# Fitting a nanobody to 8-oxo-dGTP diphosphatase

This site on 8-oxo-dGTP diphosphatase posed a mixed chemical problem: acidic and basic side chains lay beside leucines and loop backbone, so a binder had charged, greasy and polar surfaces to match at once. All structures and outcomes here were computed, not measured, so even plausible effects on binding remain predictions.

Target sequence: MTEVVAALIWDQNKFMICQRPDNKARGLLWEFVGGKVEPGETKEQALVRECQEELAITLNVGEVFMDVTHEYPDLTVHLTLFHATIREGIPQKLEHNDIRWITVDEIDQYEFCPADEEILRKLKVIM

Starting nanobody, numbered sequentially along its chain: DVQLQASGGGSVQAGGSLRLSCVASQNLSVRSILGWYRQVPGSQRERVALISLNDTYYAGSVEGRFTISRDNAKNSIYLQMNNLKPEDSAVYYCRAADGRAYWGQGTQVTVSS

Structure prediction before any mutation:
Amino acid sequence: MTEVVAALIWDQNKFMICQRPDNKARGLLWEFVGGKVEPGETKEQALVRECQEELAITLNVGEVFMDVTHEYPDLTVHLTLFHATIREGIPQKLEHNDIRWITVDEIDQYEFCPADEEILRKLKVIM
Amino acid sequence: DVQLQASGGGSVQAGGSLRLSCVASQNLSVRSILGWYRQVPGSQRERVALISLNDTYYAGSVEGRFTISRDNAKNSIYLQMNNLKPEDSAVYYCRAADGRAYWGQGTQVTVSS
């Protein structure tokens, strides 16, 4: 089981979504920015590192919004999603095909990774 | 802009098969993410199957029984539904996403016990 962290990055009433590159598993599906936790890191440390590497930003990492476990044919993921905001930097798409800021009402306009399905349902209910 | 026309629904007894078709009004990009969803009245729309450039996904309730496929030459996506169960009864919708999503009209599937 792979430990993955991701950020629900807010700017007022919008949050950031990122499109996976077409040369990777689940290519062109949308997700939240993040990555694998490396040995010796806390989840929060991993998230700050991943956002610096992928977006060139420094996060303020907030509370956990939700965690989920999802089985893909190629791996099982335990995803922990944190509330976050940008402390410094302007996001750059260093690894993703595209980056967008969306409202909760726009979720249905995008095709997300299966692991994010429960998270998106919760966002639509409480927001 | 892009219009999707779903067909192939109908009534069938449990254990039977149906094949749904969805035809796009324009060529679908090979990068388009194509899918089938279903909805029972009073419930949220459920994702049943997806096909992308590199991957397929199936809901656990249909895995092993349903197969999504695409035919780019015919601008079509298909859902082969085998070993149908009464709980598969729903309106089925096709969807195409290429940055933004487009929905087809639904086709009713009714499975009798």

Each trial was built on the current lead and compared with it.

## Trial 1: S52E

Given S52E, the binder was predicted to bind worse. Ser52 in CDR2 had only grazed target Gly27, and the variant could not be placed reliably. A longer, charged side chain may have fitted poorly against that loop.

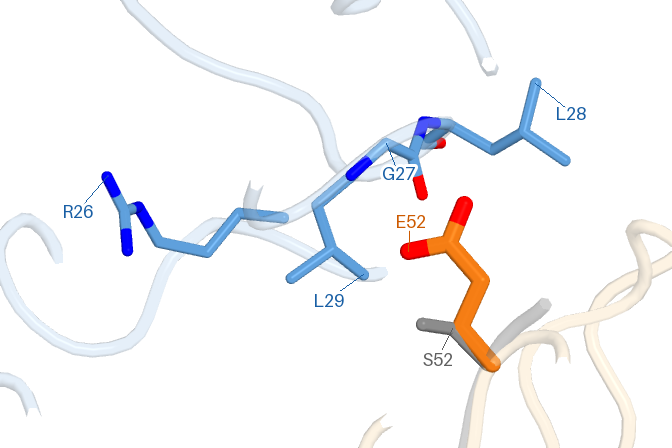
S52E laid onto the earlier pose near target Arg26 to Leu29, with the old side chain gray, the new one orange and target residues blue. These views use one predicted model apiece and draw its polar contacts as dashes; only those that persist from model to model count as bonds in the text.

## Trial 2: R31G

R31G, placed in the current lead, shifted predicted binding unfavorably. Arg31 in CDR1 had formed a salt bridge with target Asp22 and rested against target Leu28. Glycine could supply neither charge nor side-chain packing, which may explain why no dependable pose emerged.

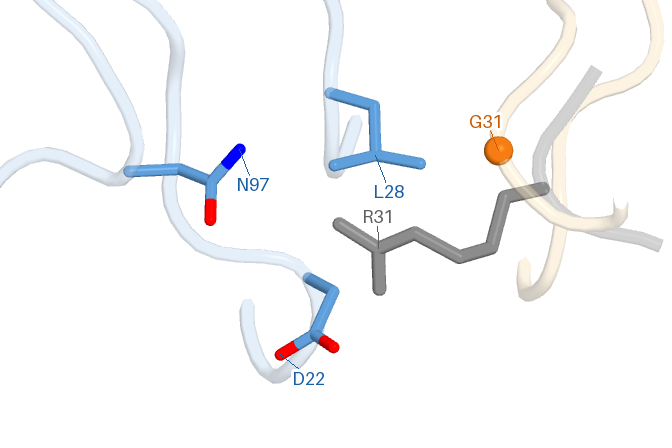
R31G with target Asp22, Leu28 and Asn97.

## Trial 3: L53G/N54G

L53G/N54G gave a likely poorer binder. In CDR2, Leu53 had brushed target Asp22, and Asn54 had hydrogen-bonded to that residue's backbone. The variant's placement was uncertain; two glycines may have loosened the loop as well as stripping its side chains.

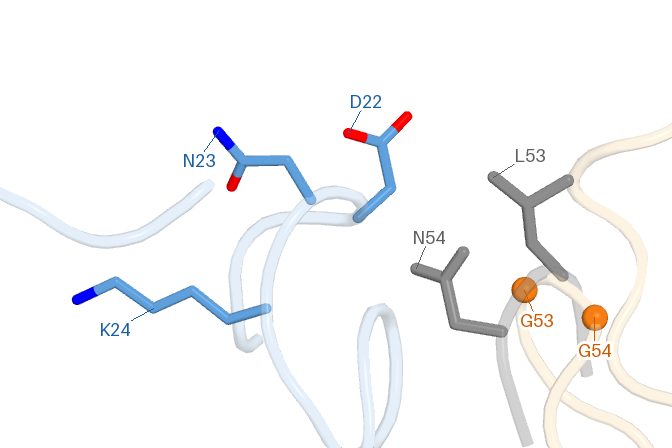
L53G/N54G with target Asp22, Asn23 and Lys24.

## Trial 4: I33D

Modelling I33D suggested poorer binding. Ile33 in CDR1 had lain against target Leu28, Leu29 and Glu111. No trustworthy pose resulted, plausibly because aspartate brought a negative charge to two leucines and another acid.

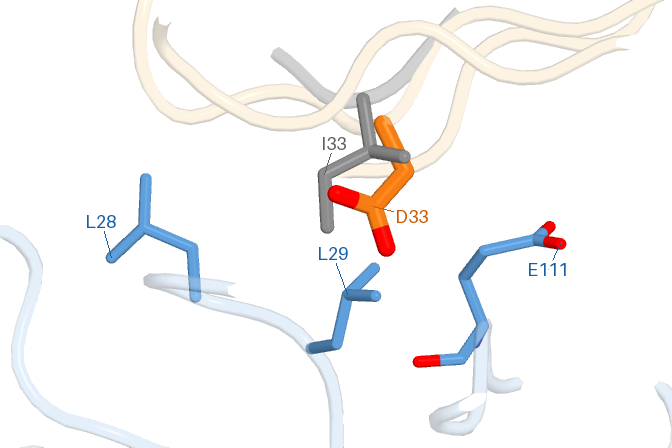
I33D laid onto the earlier pose by target Leu28, Leu29 and Glu111.

## Trial 5: I33V

The short version for I33V: likely better binding, and it became the current lead. Valine, one carbon smaller, kept the contacts with target Leu28, Leu29 and Glu111, while binder Arg47 lost its salt bridge to target Glu117. The position seemed to suit a nonpolar side chain, but the contacts did not explain the gain.

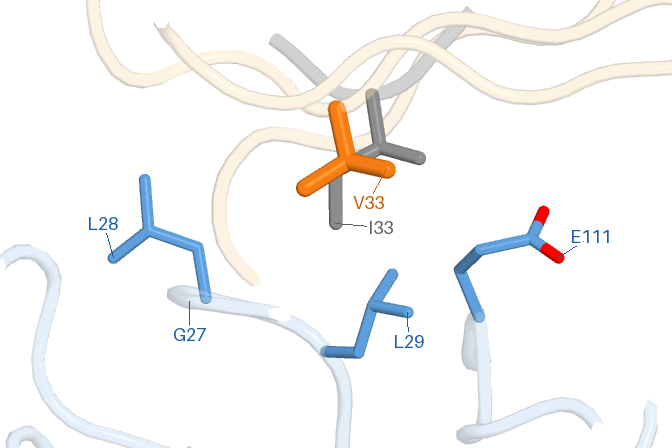
I33V with target Gly27, Leu28, Leu29 and Glu111.

## Trial 6: R31L/G99F

With R31L/G99F, the binder was expected to bind far worse. Arg31 had engaged target Asp22, Leu28 and Asn97, while Gly99 in CDR3 had skimmed target Trp30, Arg100 and Tyr110. The complex was left unresolved; the lost charge, the added ring or both could have been responsible.

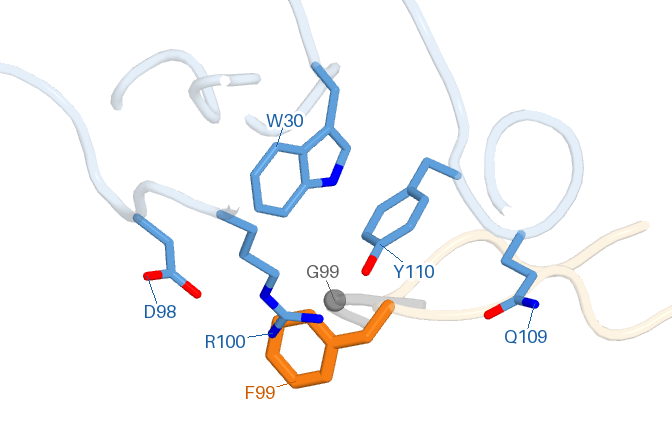
G99F laid onto the earlier pose near target Trp30, Arg100 and Tyr110.

## Trial 7: L50Y/A101Y

L50Y/A101Y shifted predicted binding sharply for the worse. Leu50 in CDR2 had nestled against target Leu29 and Glu111, and Ala101 in CDR3 had shared a backbone hydrogen bond with target Gln109. Either tyrosine might have crowded the interface, but no reliable pose showed how.

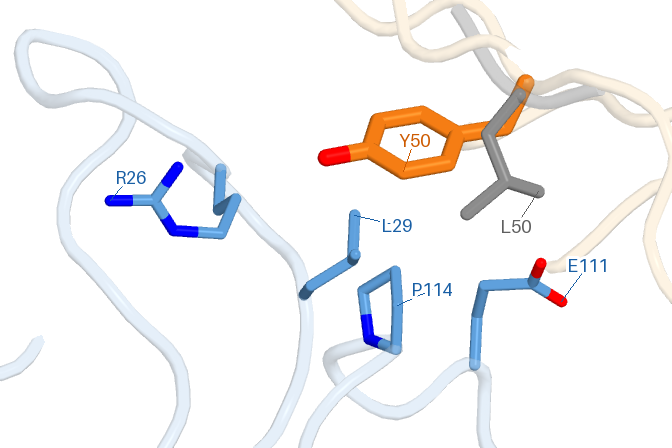
L50Y with target Arg26, Leu29, Glu111 and Pro114.

## Trial 8: Y57Q/R100I

Y57Q/R100I made a likely poorer binder, with no settled placement. Tyr57 in CDR2 had leaned on target Pro114. Binder Arg100 in CDR3 had paired with target Glu106 and hydrogen-bonded to target Gln109, despite lying near the like-charged target Arg100. Any relief from repulsion apparently failed to offset losing the ring and those polar contacts.

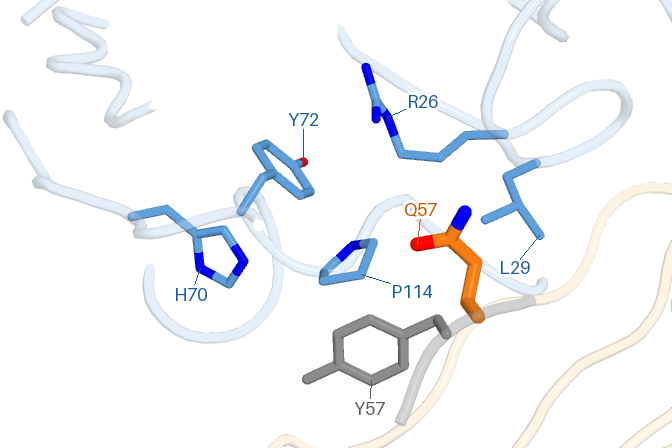
Y57Q with target Arg26, Leu29, Tyr72 and Pro114.

## Trial 9: S52Q/A101P

The calculation for S52Q/A101P suggested far poorer binding and gave no convincing pose. In the current lead, Ser52 had hydrogen-bonded to the backbone of target Gly27, and Ala101 to that of target Gln109. Glutamine may have been too long to replace serine, though this trial could not separate the swaps.

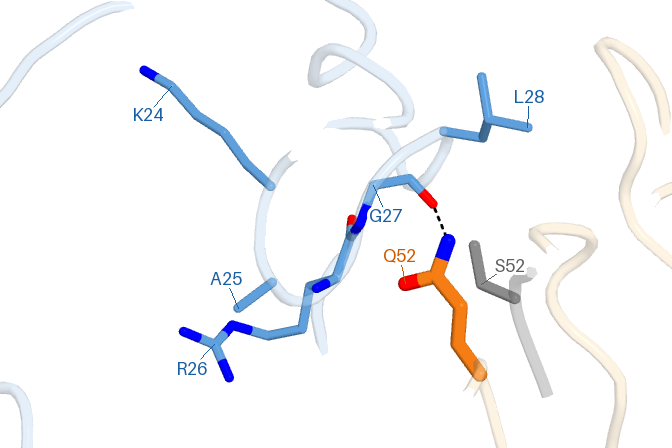
S52Q with target Lys24 through Leu28.

## Trial 10: S52D/R100M

In short, S52D/R100M meant likely far worse binding. It replaced the serine bonded to target Gly27 and the binder arginine that had reached target Glu106 and Gln109. The pose was unreliable, perhaps because aspartate cannot ordinarily donate serine's hydrogen bond and methionine cannot form a salt bridge.

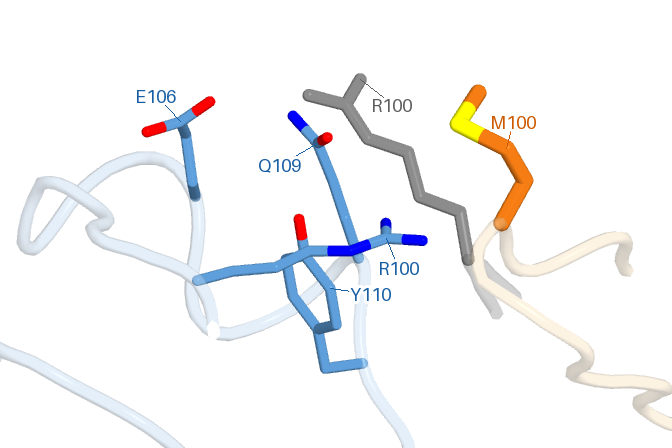
R100M laid onto the earlier pose near target Arg100, Glu106 and Gln109.

## Trial 11: T56A/A97T

Given T56A/A97T, the binder was predicted to bind better, and both swaps were carried forward. Position 56 in CDR2 had no steady target contact before or after. In CDR3, Thr97 packed against target Glu111, which alanine had only grazed.

Elsewhere, binder Arg47 regained its salt bridge to target Glu117 but left Pro114, and binder Tyr57 settled against target Arg26. Binder Arg31 and Asp55 lost hydrogen bonds to target Asn97 and the Arg26 backbone, respectively. Fuller packing at Glu111 may have helped, but neither swap was tested alone.

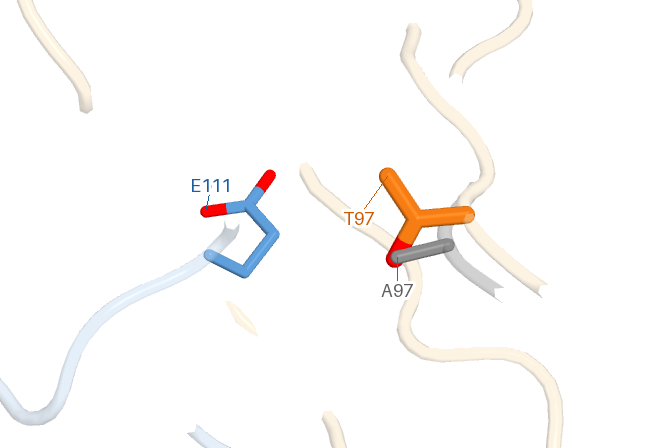
A97T with target Glu111.

## Trial 12: R95I

R95I, placed in the current lead, shifted predicted binding strongly downward. Arg95 in CDR3 had lain along target Glu111, formed a salt bridge with it and hydrogen-bonded to the backbone of target Asp108. Isoleucine could make neither polar interaction, probably explaining why the variant found no secure pose.

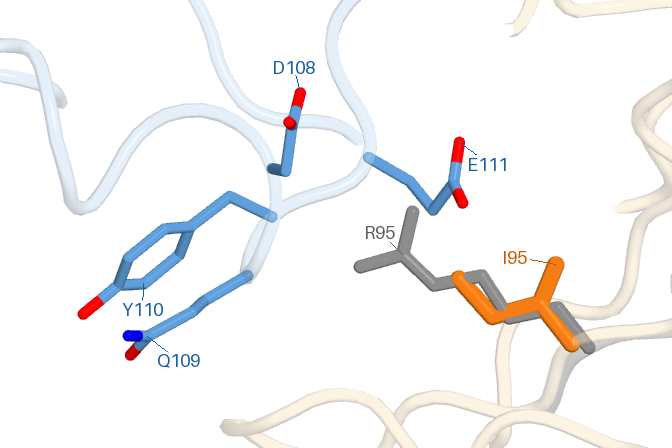
R95I with target Asp108 through Glu111.

## Trial 13: R31N/R95T

R31N/R95T yielded a likely far poorer binder that could not be positioned reliably. Short, neutral residues replaced the arginines paired with target Asp22 and Glu111. Polarity alone seemed a poor substitute for charge and reach.

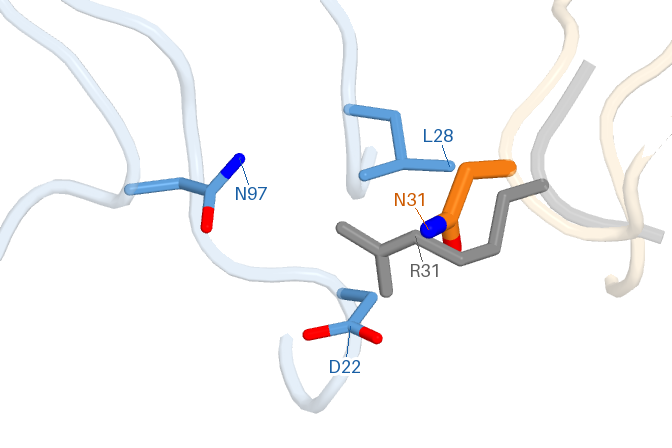
R31N laid onto the earlier pose near target Asp22, Leu28 and Asn97.

## Trial 14: S52L/L53F

Modelling S52L/L53F suggested far poorer binding. Ser52 had bonded to the target Gly27 backbone and touched Leu29, while Leu53 had rested on target Asp22 and Leu28. No firm pose emerged; both swaps added bulk where CDR2 already appeared to fit closely.

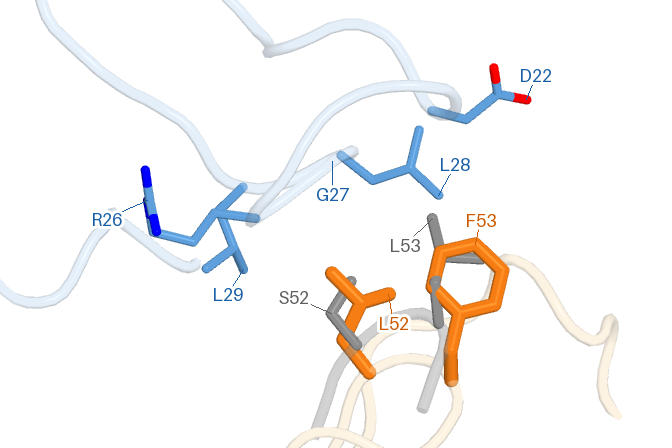
S52L/L53F with target Asp22 and Arg26 through Leu29.

## Trial 15: S52Y

The short version for S52Y: likely far worse binding, with the pose in doubt. Tyrosine kept a hydroxyl but held it far beyond where serine had met target Gly27 and Leu29. Every replacement here had been larger than serine, suggesting limited room.

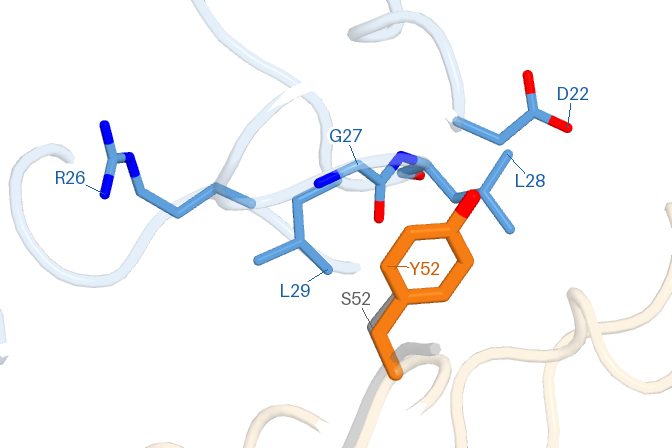
S52Y laid onto the earlier pose by target Asp22 and Arg26 through Leu29.

## Trial 16: A101P

With A101P, the binder was expected to bind better, and this became the current lead. Ala101 had by now made only glancing contact with target Gln109; proline packed against it and may also have stiffened CDR3. This pointed to S52Q as the liability in trial 9, although the lead had changed since then and the earlier backbone hydrogen bond was already gone.

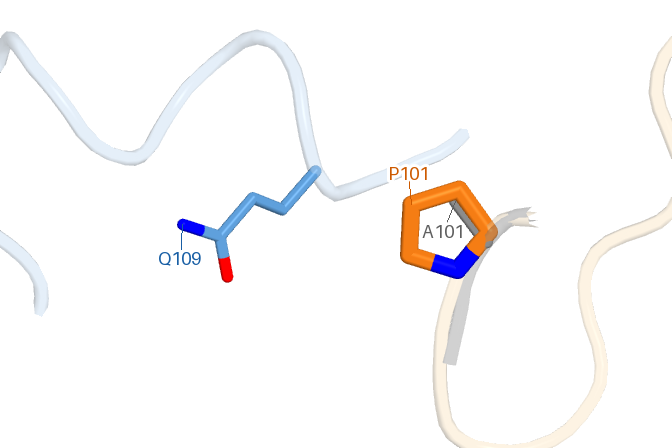
A101P with target Gln109.

## Trial 17: L53Y/R95N

L53Y/R95N shifted predicted binding heavily for the worse and left no credible pose. Leu53 had fitted against target Asp22, Gly27 and Leu28, while Arg95 had engaged target Glu111 and the backbones of Asp108 and Gln109. Losing that arginine could have sufficed, judging by R95I, so tyrosine's own effect remained unknown.

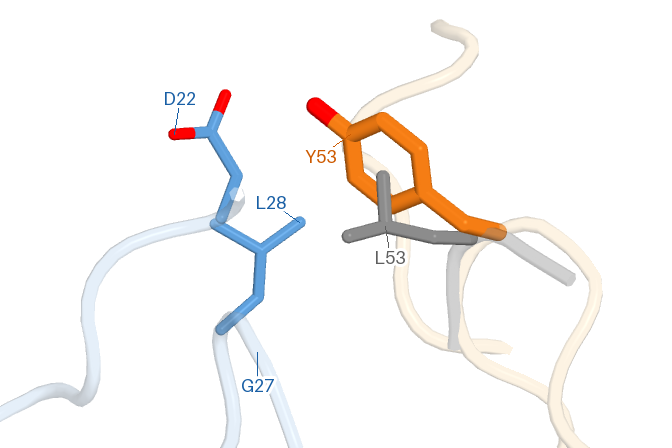
L53Y with target Asp22, Gly27 and Leu28.

## The final design

The best design carried I33V/T56A/A97T/A101P. It was predicted to bind far better than the start, with moderate confidence in its interface.

Final sequence: DVQLQASGGGSVQAGGSLRLSCVASQNLSVRSVLGWYRQVPGSQRERVALISLNDAYYAGSVEGRFTISRDNAKNSIYLQMNNLKPEDSAVYYCRATDGRPYWGQGTQVTVSS

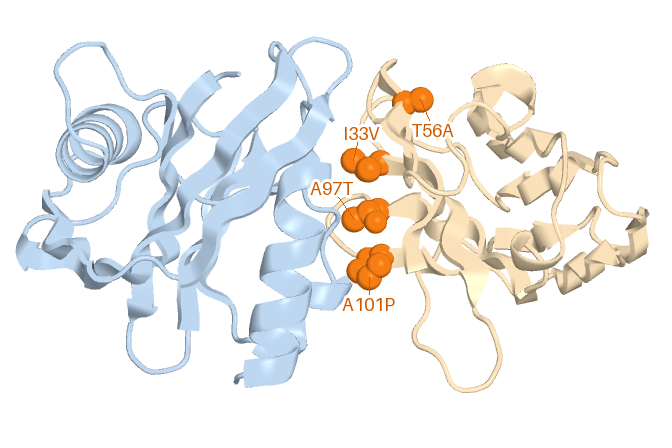
The final complex, with the target pale blue, the binder pale orange and side chains that differ from the start as orange spheres.

## What this target wants from a binder

The predictions favored long, positive side chains opposite the target's acids: binder Arg95 at Glu111 and binder Arg31 at Asp22, each supported by a single swap. In the framework, Arg47 paired with target Glu111 and Glu117, and Tyr37 hydrogen-bonded to Glu111, though neither was varied.

Around target Gly27, Leu28 and Leu29, the predictions favored nonpolar valine at binder position 33 and a small serine at 52. Binder Leu50, Leu53 and Tyr57 completed the packing, with Tyr57 also reaching target Arg26 and Pro114, but these were changed only in pairs. Proline was favored at binder position 101 against target Gln109, while Ala56 and Thr97 were supported only together.

The predictions argued against removing the binder's interface arginines, putting an acid at 33 or enlarging 52. Stripping CDR2 to glycines or adding aromatic rings at 50, 53, 99 or 101 also looked unfavorable, though only in combined swaps.